# Tuning a minibinder against the acetolactate synthase small subunit

The binder covers a surface of the bacterial acetolactate synthase small subunit where a helix lies beside the exposed edge of a β-sheet. This site offers hydrophobic side chains to pack against and backbone groups available for hydrogen bonding.

Target sequence: MSEKLKYTIIVFTENETGMLSRVVSVFTRRHINVESLTTSKSSMKGIYRFTIVVRVTRDMVEKLVAQLEKQIDVVKAFYYEPDEIVYQEVALYKVPTHIFANSNKVETLIRQHNAKVLMIEPEYIVIEKTGHEHETEALLEELTNIGIYEFVRSGRIAIVKPMERLNKYLASLEEQVNTNGTGH

Starting binder, 72 residues: SQAVRDAERTLEEMERAAAAGDRERLARLLAEAERIFRENPDDEDVNIYFMFALGVVAMFNGEDATFVSPFN

Backbone model:
């Protein structure tokens, strides 16, 4: 059965001109929507890390990763299922202060959803919720029913549970750097 | 897919501007990428190019950043 899952693709690249365009073309040529993109520096000098979330079948994510690894500036790419990662997103909700001040409904929702107040201003308050998408969506639905000015959500940040594949790759990068002067 | 080709070209030019340290050119190119995105609100491929254009700016500023697609 070829079910679609939210796969997390981690791509390590060199910082070279044209690299991002080549990575993007892997997805756009197949008309695959990218649900989120996270850019970050890796621990290795000159190597960037991209975390890309897509909803595709296993066959497709394998093709995407294989195609990414064929790009000249892509050092390595991995894919992970949701149960292979620990992941979170952060959501911020801007709501009218008068709704907060005039009833306990907002305060009760904050407690029920394990959210917190970040800021209180005369006209609005800002609420933060960290969790999975369905959790941040659940709070969004309830606050929308009461009144909301603004909603912003980060993309997925993720740490890989399996140590073997990623750790082996990172260790091999360090080994290559350390043996550079002696390999003939 | 004329809009996609324009978005791709704009991203490539943004990568060159960032490599050259040309902040003013990078800002103008980002505005162009945004215009292409706004003129093609239903094009998922144009959206992907715009997400990566924002990524170029984040990397240029030395910032970690996350961008989320408006498409489900």

The binder's first helix meets the beginning of the target helix, its third helix lies across target Leu20, Val24, Thr28 and Leu37, and a short strand pairs with the sheet edge. Each round mutates the best design so far, called the parent. All structures and outcomes here are computed predictions about the interface, not measurements.

## Round 1: Glu8Phe/Met59Arg

Glu8Phe/Met59Arg is predicted to impair binding, so the parent stays. Binder Glu8 only grazes target Ser21, whereas Met59 rests against target Tyr48 and Phe50. The variant cannot be placed reliably on the target. A charge may suit that aromatic patch poorly, but either mutation could be responsible.

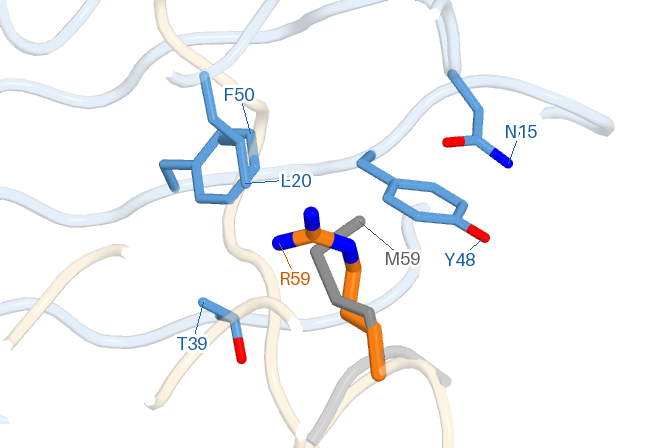
Met59Arg overlaid on the parent's pose, with the old side chain gray, the new one orange and target residues, including Tyr48 and Phe50, blue. The close-ups each come from a single predicted structure, whose polar contacts are dashed; only those that persist from model to model count as bonds in the text.

## Round 2: Ala65Gly

Ala65Gly is also predicted to impair binding and is dropped. Binder Ala65 pairs its backbone with target Thr39, and the glycine variant yields no dependable complex. Glycine has the same backbone groups, but its flexibility may make the strand harder to hold in shape.

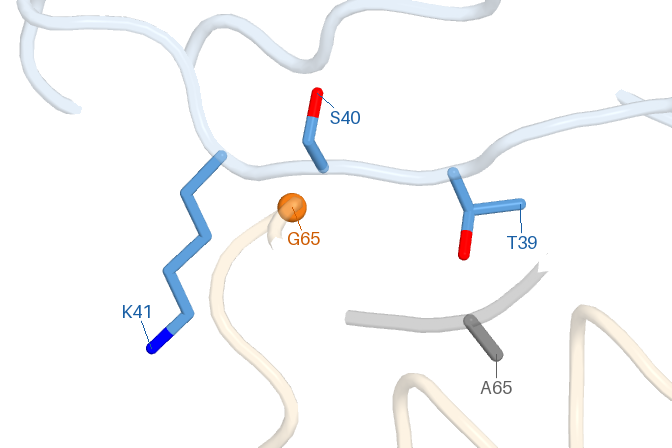
Ala65Gly overlaid on the parent's pose, beside target Thr39, Ser40 and Lys41.

## Round 3: Glu63Trp/Ala65Arg

Together, Glu63Trp/Ala65Arg impair predicted binding, and neither is kept. In the parent, Glu63 brushes target Thr39 while Ala65 bonds to its backbone. Large side chains might crowd this pairing, though the variant's placement is too uncertain to tell.

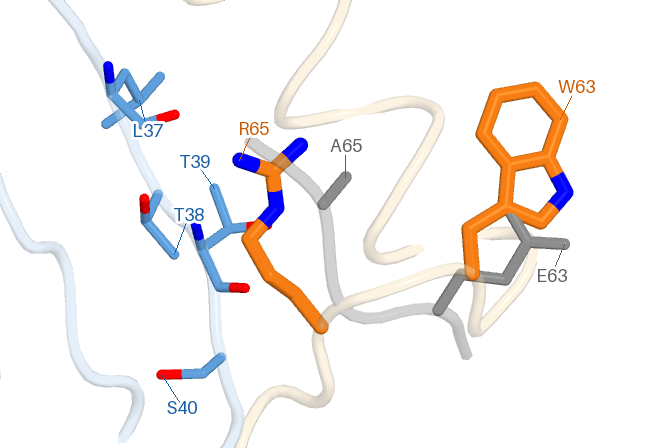
Glu63Trp/Ala65Arg overlaid on the parent's pose, along target Leu37 to Ser40.

## Round 4: Phe67Ile

Phe67Ile leaves predicted binding essentially unchanged, and the parent is retained. Both residues pair with the backbone of target Leu37, although binder Thr66 stops packing against target Thr38 in the variant. Isoleucine suits strands, and this position seems to work mainly through its backbone.

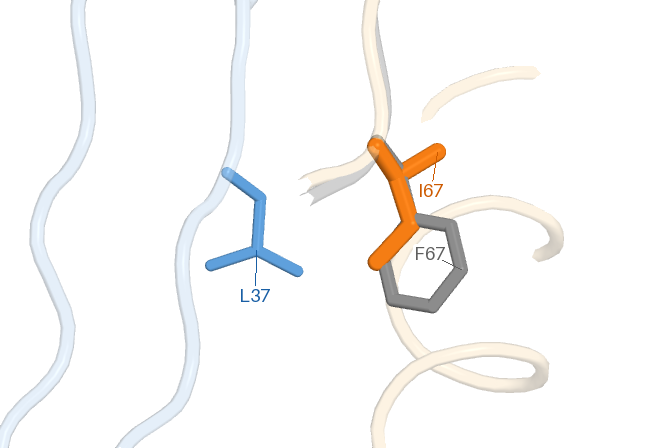
Phe67Ile next to target Leu37.

## Round 5: Met59Glu

On its own, Met59Glu is predicted to impair binding and is set aside. No reliable complex emerges. Methionine offers target Tyr48 and Phe50 a flexible, nonpolar chain, whereas a carboxylate would probably be costly to strip of water there.

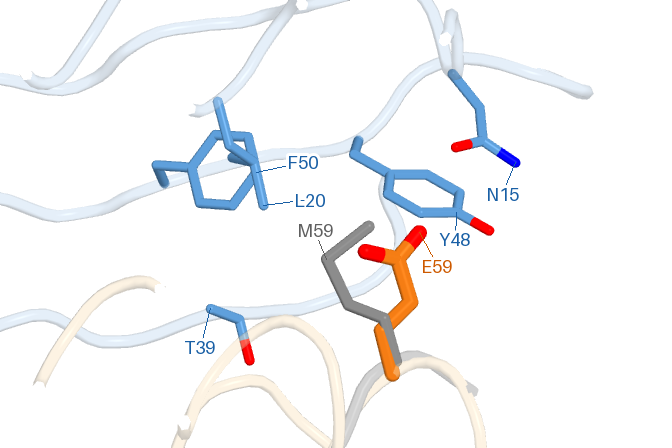
Met59Glu overlaid on the parent's pose, near target Leu20, Tyr48 and Phe50.

## Round 6: Asp64Ser/Phe71Thr

Asp64Ser/Phe71Thr is predicted to improve binding and becomes the parent. Like the residues they replace, Ser64 lies against target Ser40 and Thr71 skims target Asn33. Nearby, binder Thr66 gains contact with target Ser154 and a hydrogen bond to the Gly155 backbone, while binder Ser69 loses its bond to target Asn33. The strand may settle more favorably, but neither mutation can be credited alone.

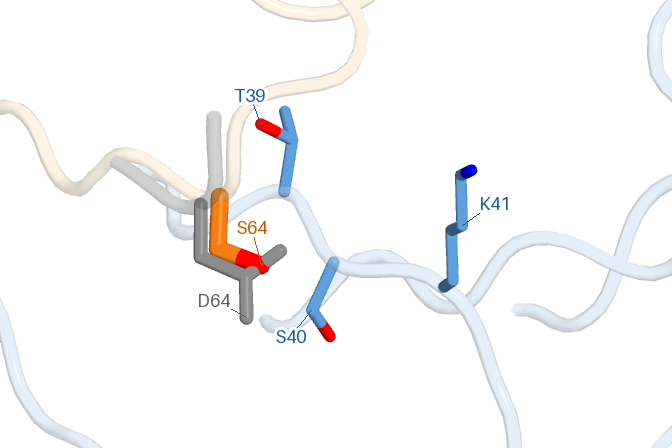
Asp64Ser beside target Thr39, Ser40 and Lys41.

## Round 7: Glu44Ile

Glu44Ile is predicted to improve binding greatly and is carried forward. Glutamate touches target Asn33, and isoleucine reaches target His31 as well. A nonpolar side chain plausibly covers this loop without the cost of partly burying a charge. The gain comes despite lost packing between the binder's third helix and target Leu20 and Ser36 at other positions.

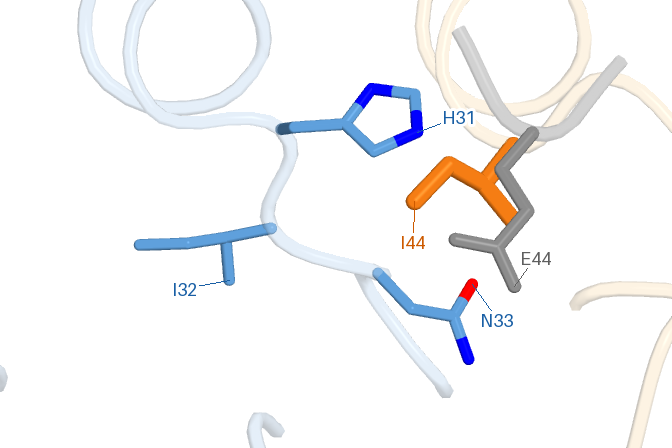
Glu44Ile with target His31, Ile32 and Asn33.

## Round 8: Ala65Gly

In the new parent, Ala65Gly again impairs predicted binding, so alanine stays. The hydrogen bonds to target Thr39 survive, and packing elsewhere shows both gains and a loss. These contacts do not explain the result, though added strand flexibility might.

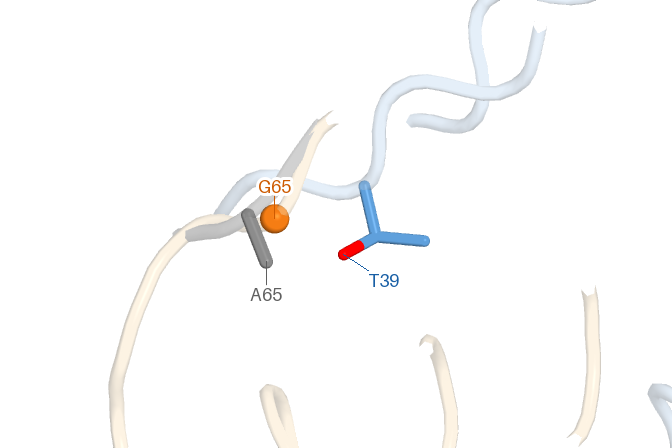
Ala65Gly opposite target Thr39.

## Round 9: Glu15His/Ile48Leu

Glu15His/Ile48Leu is predicted to impair binding severely and is rejected. Binder Glu15 hydrogen-bonds to the backbone of target Met19, Leu20 and Ser21, where the free amide groups at the start of a helix suit a carboxylate. Histidine gives up this cap and bonds to target Thr17 instead. Binder Leu48 keeps contact with target Val24 and Val34 but trades Thr28 for Phe27. The lost cap is a likely cause, though it is not tested alone.

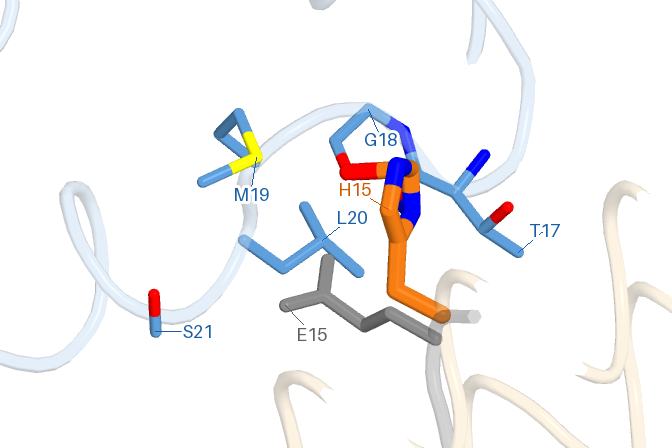
Glu15His beside target Thr17 to Ser21.

## Round 10: Ala58Tyr

With Ala58Tyr, predicted binding is strongly impaired, and the parent stands. Binder Ala58 makes only slight contact with target Thr39, and the variant has no trustworthy placement. A lightly touching alanine may still have too little room around it for an aromatic ring.

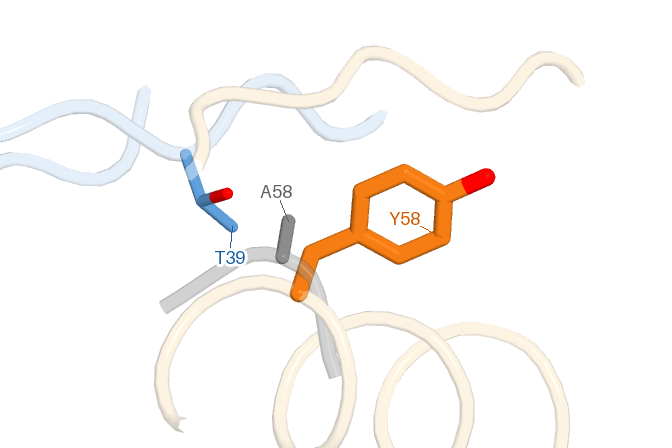
Ala58Tyr near target Thr39.

## Round 11: Ile48Thr/Phe52Ala

Ile48Thr/Phe52Ala is predicted to improve binding, and both mutations are kept. Thr48 preserves contact with target Val24, Thr28 and Val34. Ala52 still meets target Leu20 and Val24 but gives up Val23, Leu37 and Phe50. Meanwhile, binder Tyr49 gains a hydrogen bond to target Ser25, and binder Met59 reaches target Met19. Smaller side chains may let the third helix seat better as a whole.

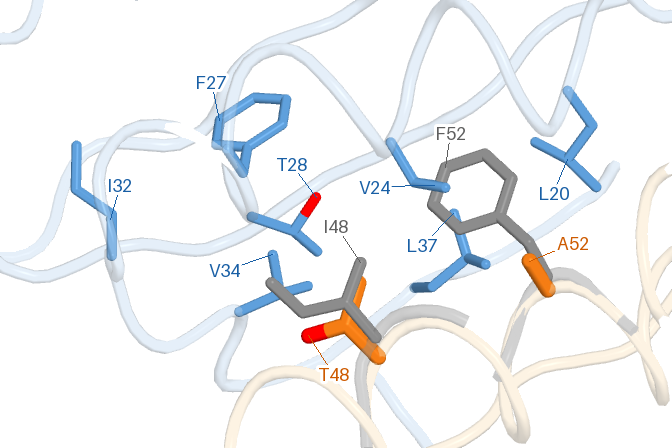
Ile48Thr/Phe52Ala facing target Leu20, Val24, Thr28, Val34 and Leu37.

## Round 12: Glu8Ile/Asp45Leu

Glu8Ile/Asp45Leu sharply impairs predicted binding and is discarded. In this parent, Glu8 hydrogen-bonds to target Ser25 and Asp45 to target His31. Ile8 makes no consistent contact, while Leu45 touches target Thr28 and His31 without the bond. Binder Ile44 also loses His31, and binder Tyr49 its bond to Ser25. These polar target residues appear to need hydrogen-bonding partners.

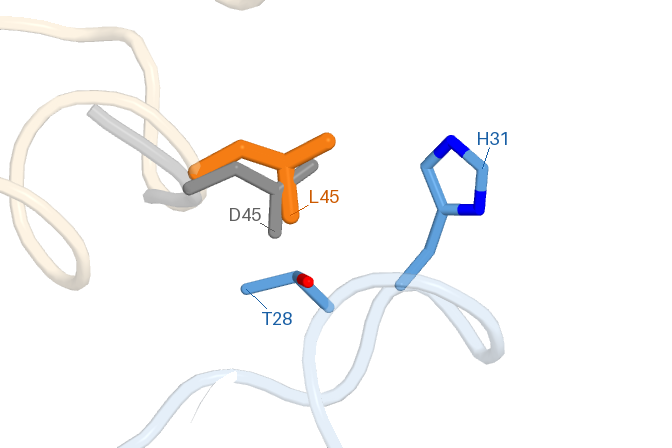
Asp45Leu with target Thr28 and His31.

## Round 13: Ala65Gly/Val68Arg

Ala65Gly/Val68Arg is predicted to improve binding, and the pair joins the parent. Binder Val68 touches target Ser154, whereas the longer arginine forms salt bridges with target Glu89 and Glu133, despite lying against the like-charged Arg153. Gly65 keeps the bonds to target Thr39, and the backbone of binder Phe67 gains one to target Ser36. Since Ala65Gly alone is unfavorable in earlier parents, arginine probably supplies the gain.

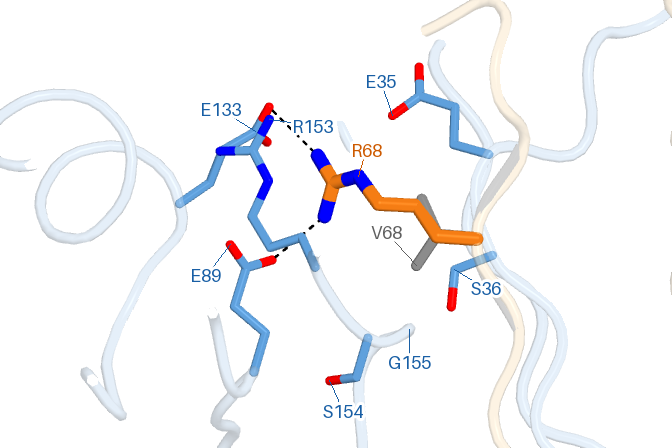
Val68Arg among target Glu89, Glu133, Arg153 and Ser154.

## Round 14: Asp45His/Gly65Leu

Asp45His/Gly65Leu is predicted to impair binding heavily, leaving the parent in place. His45 still touches target Thr28 and His31 but lacks aspartate's hydrogen bond, and binder Ile44 again loses His31. Leu65 keeps only part of the hydrogen bonding to target Thr39. Either change could contribute.

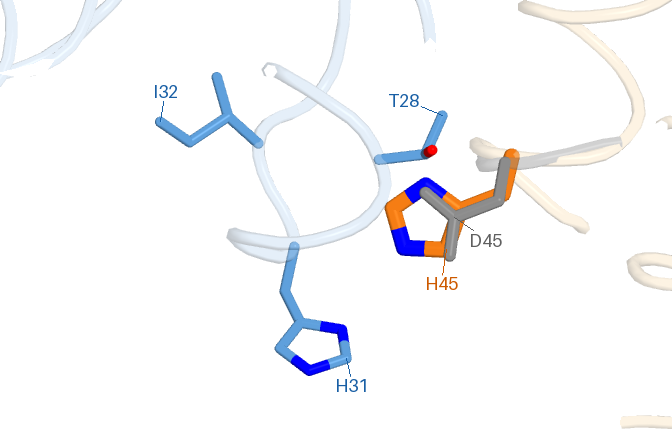
Asp45His near target Thr28, His31 and Ile32.

## Round 15: Tyr49His/Gly65Leu

Tyr49His/Gly65Leu likewise impairs predicted binding by a wide margin and is dropped. Binder Tyr49 lies over target Val24 and Thr28 and hydrogen-bonds to Ser25 and Thr28. The shorter histidine retains only the packing against Thr28. Leu65 again reduces the bonding to target Thr39, so the effects cannot be separated.

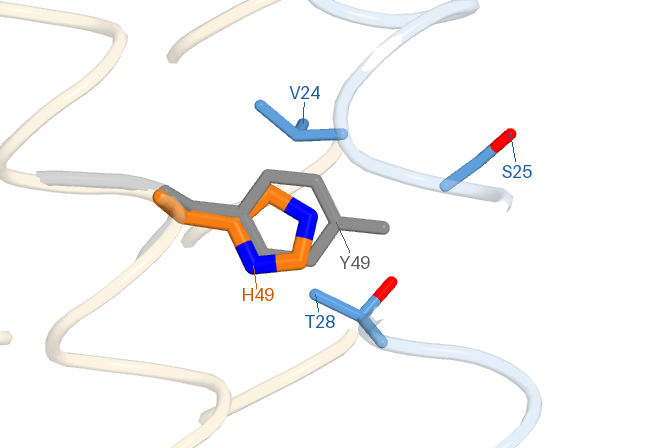
Tyr49His facing target Val24, Ser25 and Thr28.

## Round 16: Leu11Tyr/Met59Trp

For Leu11Tyr/Met59Trp, the prediction is greatly impaired binding, and neither mutation is kept. Binder Leu11 sits against target Ser21, and Met59 against target Met19, Tyr48 and Phe50. The variant gives no dependable complex, perhaps because the rigid rings are too bulky for these sites.

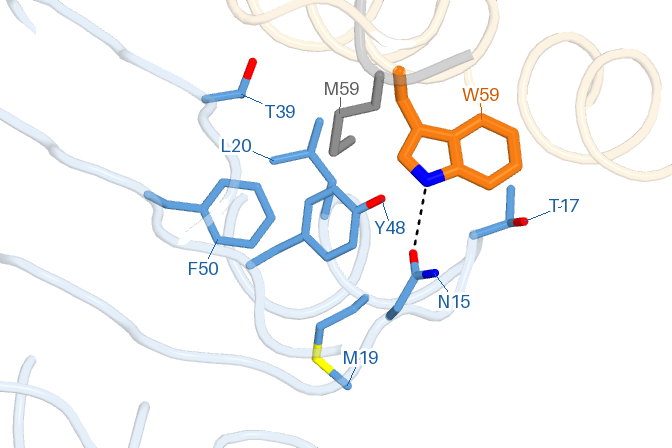
Met59Trp among target Met19, Leu20, Tyr48 and Phe50.

## Round 17: Glu12Met/Glu15Lys

Glu12Met/Glu15Lys is predicted to impair binding severely and is rejected. Binder Glu12 hardly meets target Ser21, but Glu15 caps the target helix. The variant's placement is uncertain. Lysine cannot accept the capping hydrogen bonds and would bring positive charge to the helix's positive end, which plausibly explains the loss.

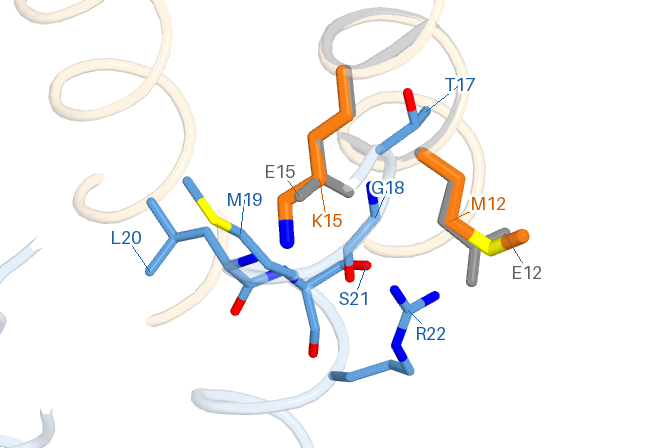
Glu12Met/Glu15Lys overlaid on the parent's pose, beside target Thr17 to Arg22.

## What this target wants from a binder

The best design is the round 13 variant, carrying Glu44Ile/Ile48Thr/Phe52Ala/Asp64Ser/Ala65Gly/Val68Arg/Phe71Thr. It is predicted to bind far better than the start.

Final sequence: SQAVRDAERTLEEMERAAAAGDRERLARLLAEAERIFRENPDDIDVNTYFMAALGVVAMFNGESGTFRSPTN

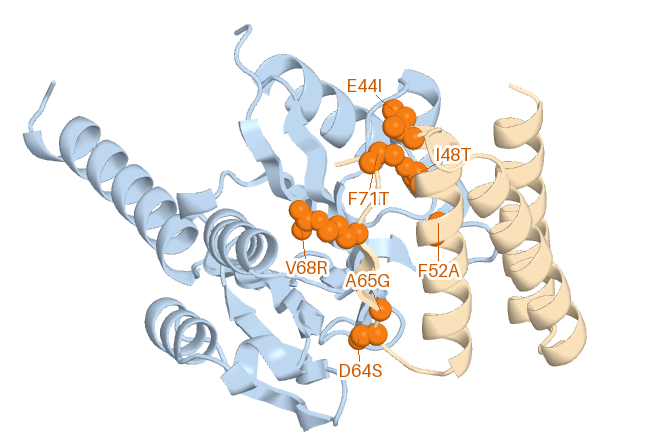
The final complex, with the target pale blue, the binder pale orange and side chains that differ from the start as orange spheres.

Around the target helix, the predictions favor specific polar partners: binder Glu15 capping the first turn, Tyr49 bonding to target Ser25 and Thr28, and Asp45 bonding to target His31. For packing, they favor nonpolar Ile44 against target His31 and Asn33, the compact combination of binder Thr48 and Ala52, and flexible Met59 against target Tyr48 and Phe50.

Along the sheet edge, they favor backbone pairing through binder positions 65, 67 and 69, with Arg68 reaching target Glu89 and Glu133. Position 67 accepts phenylalanine or isoleucine. Position 65 appears to want a small residue, and alanine outranks glycine when compared directly.

The predictions disfavor a ring at binder position 58 and a charge at 59. On the less direct evidence of paired mutations, they also argue against extra bulk at 59 or 65 and against giving up the hydrogen bonds at 15, 45 and 49.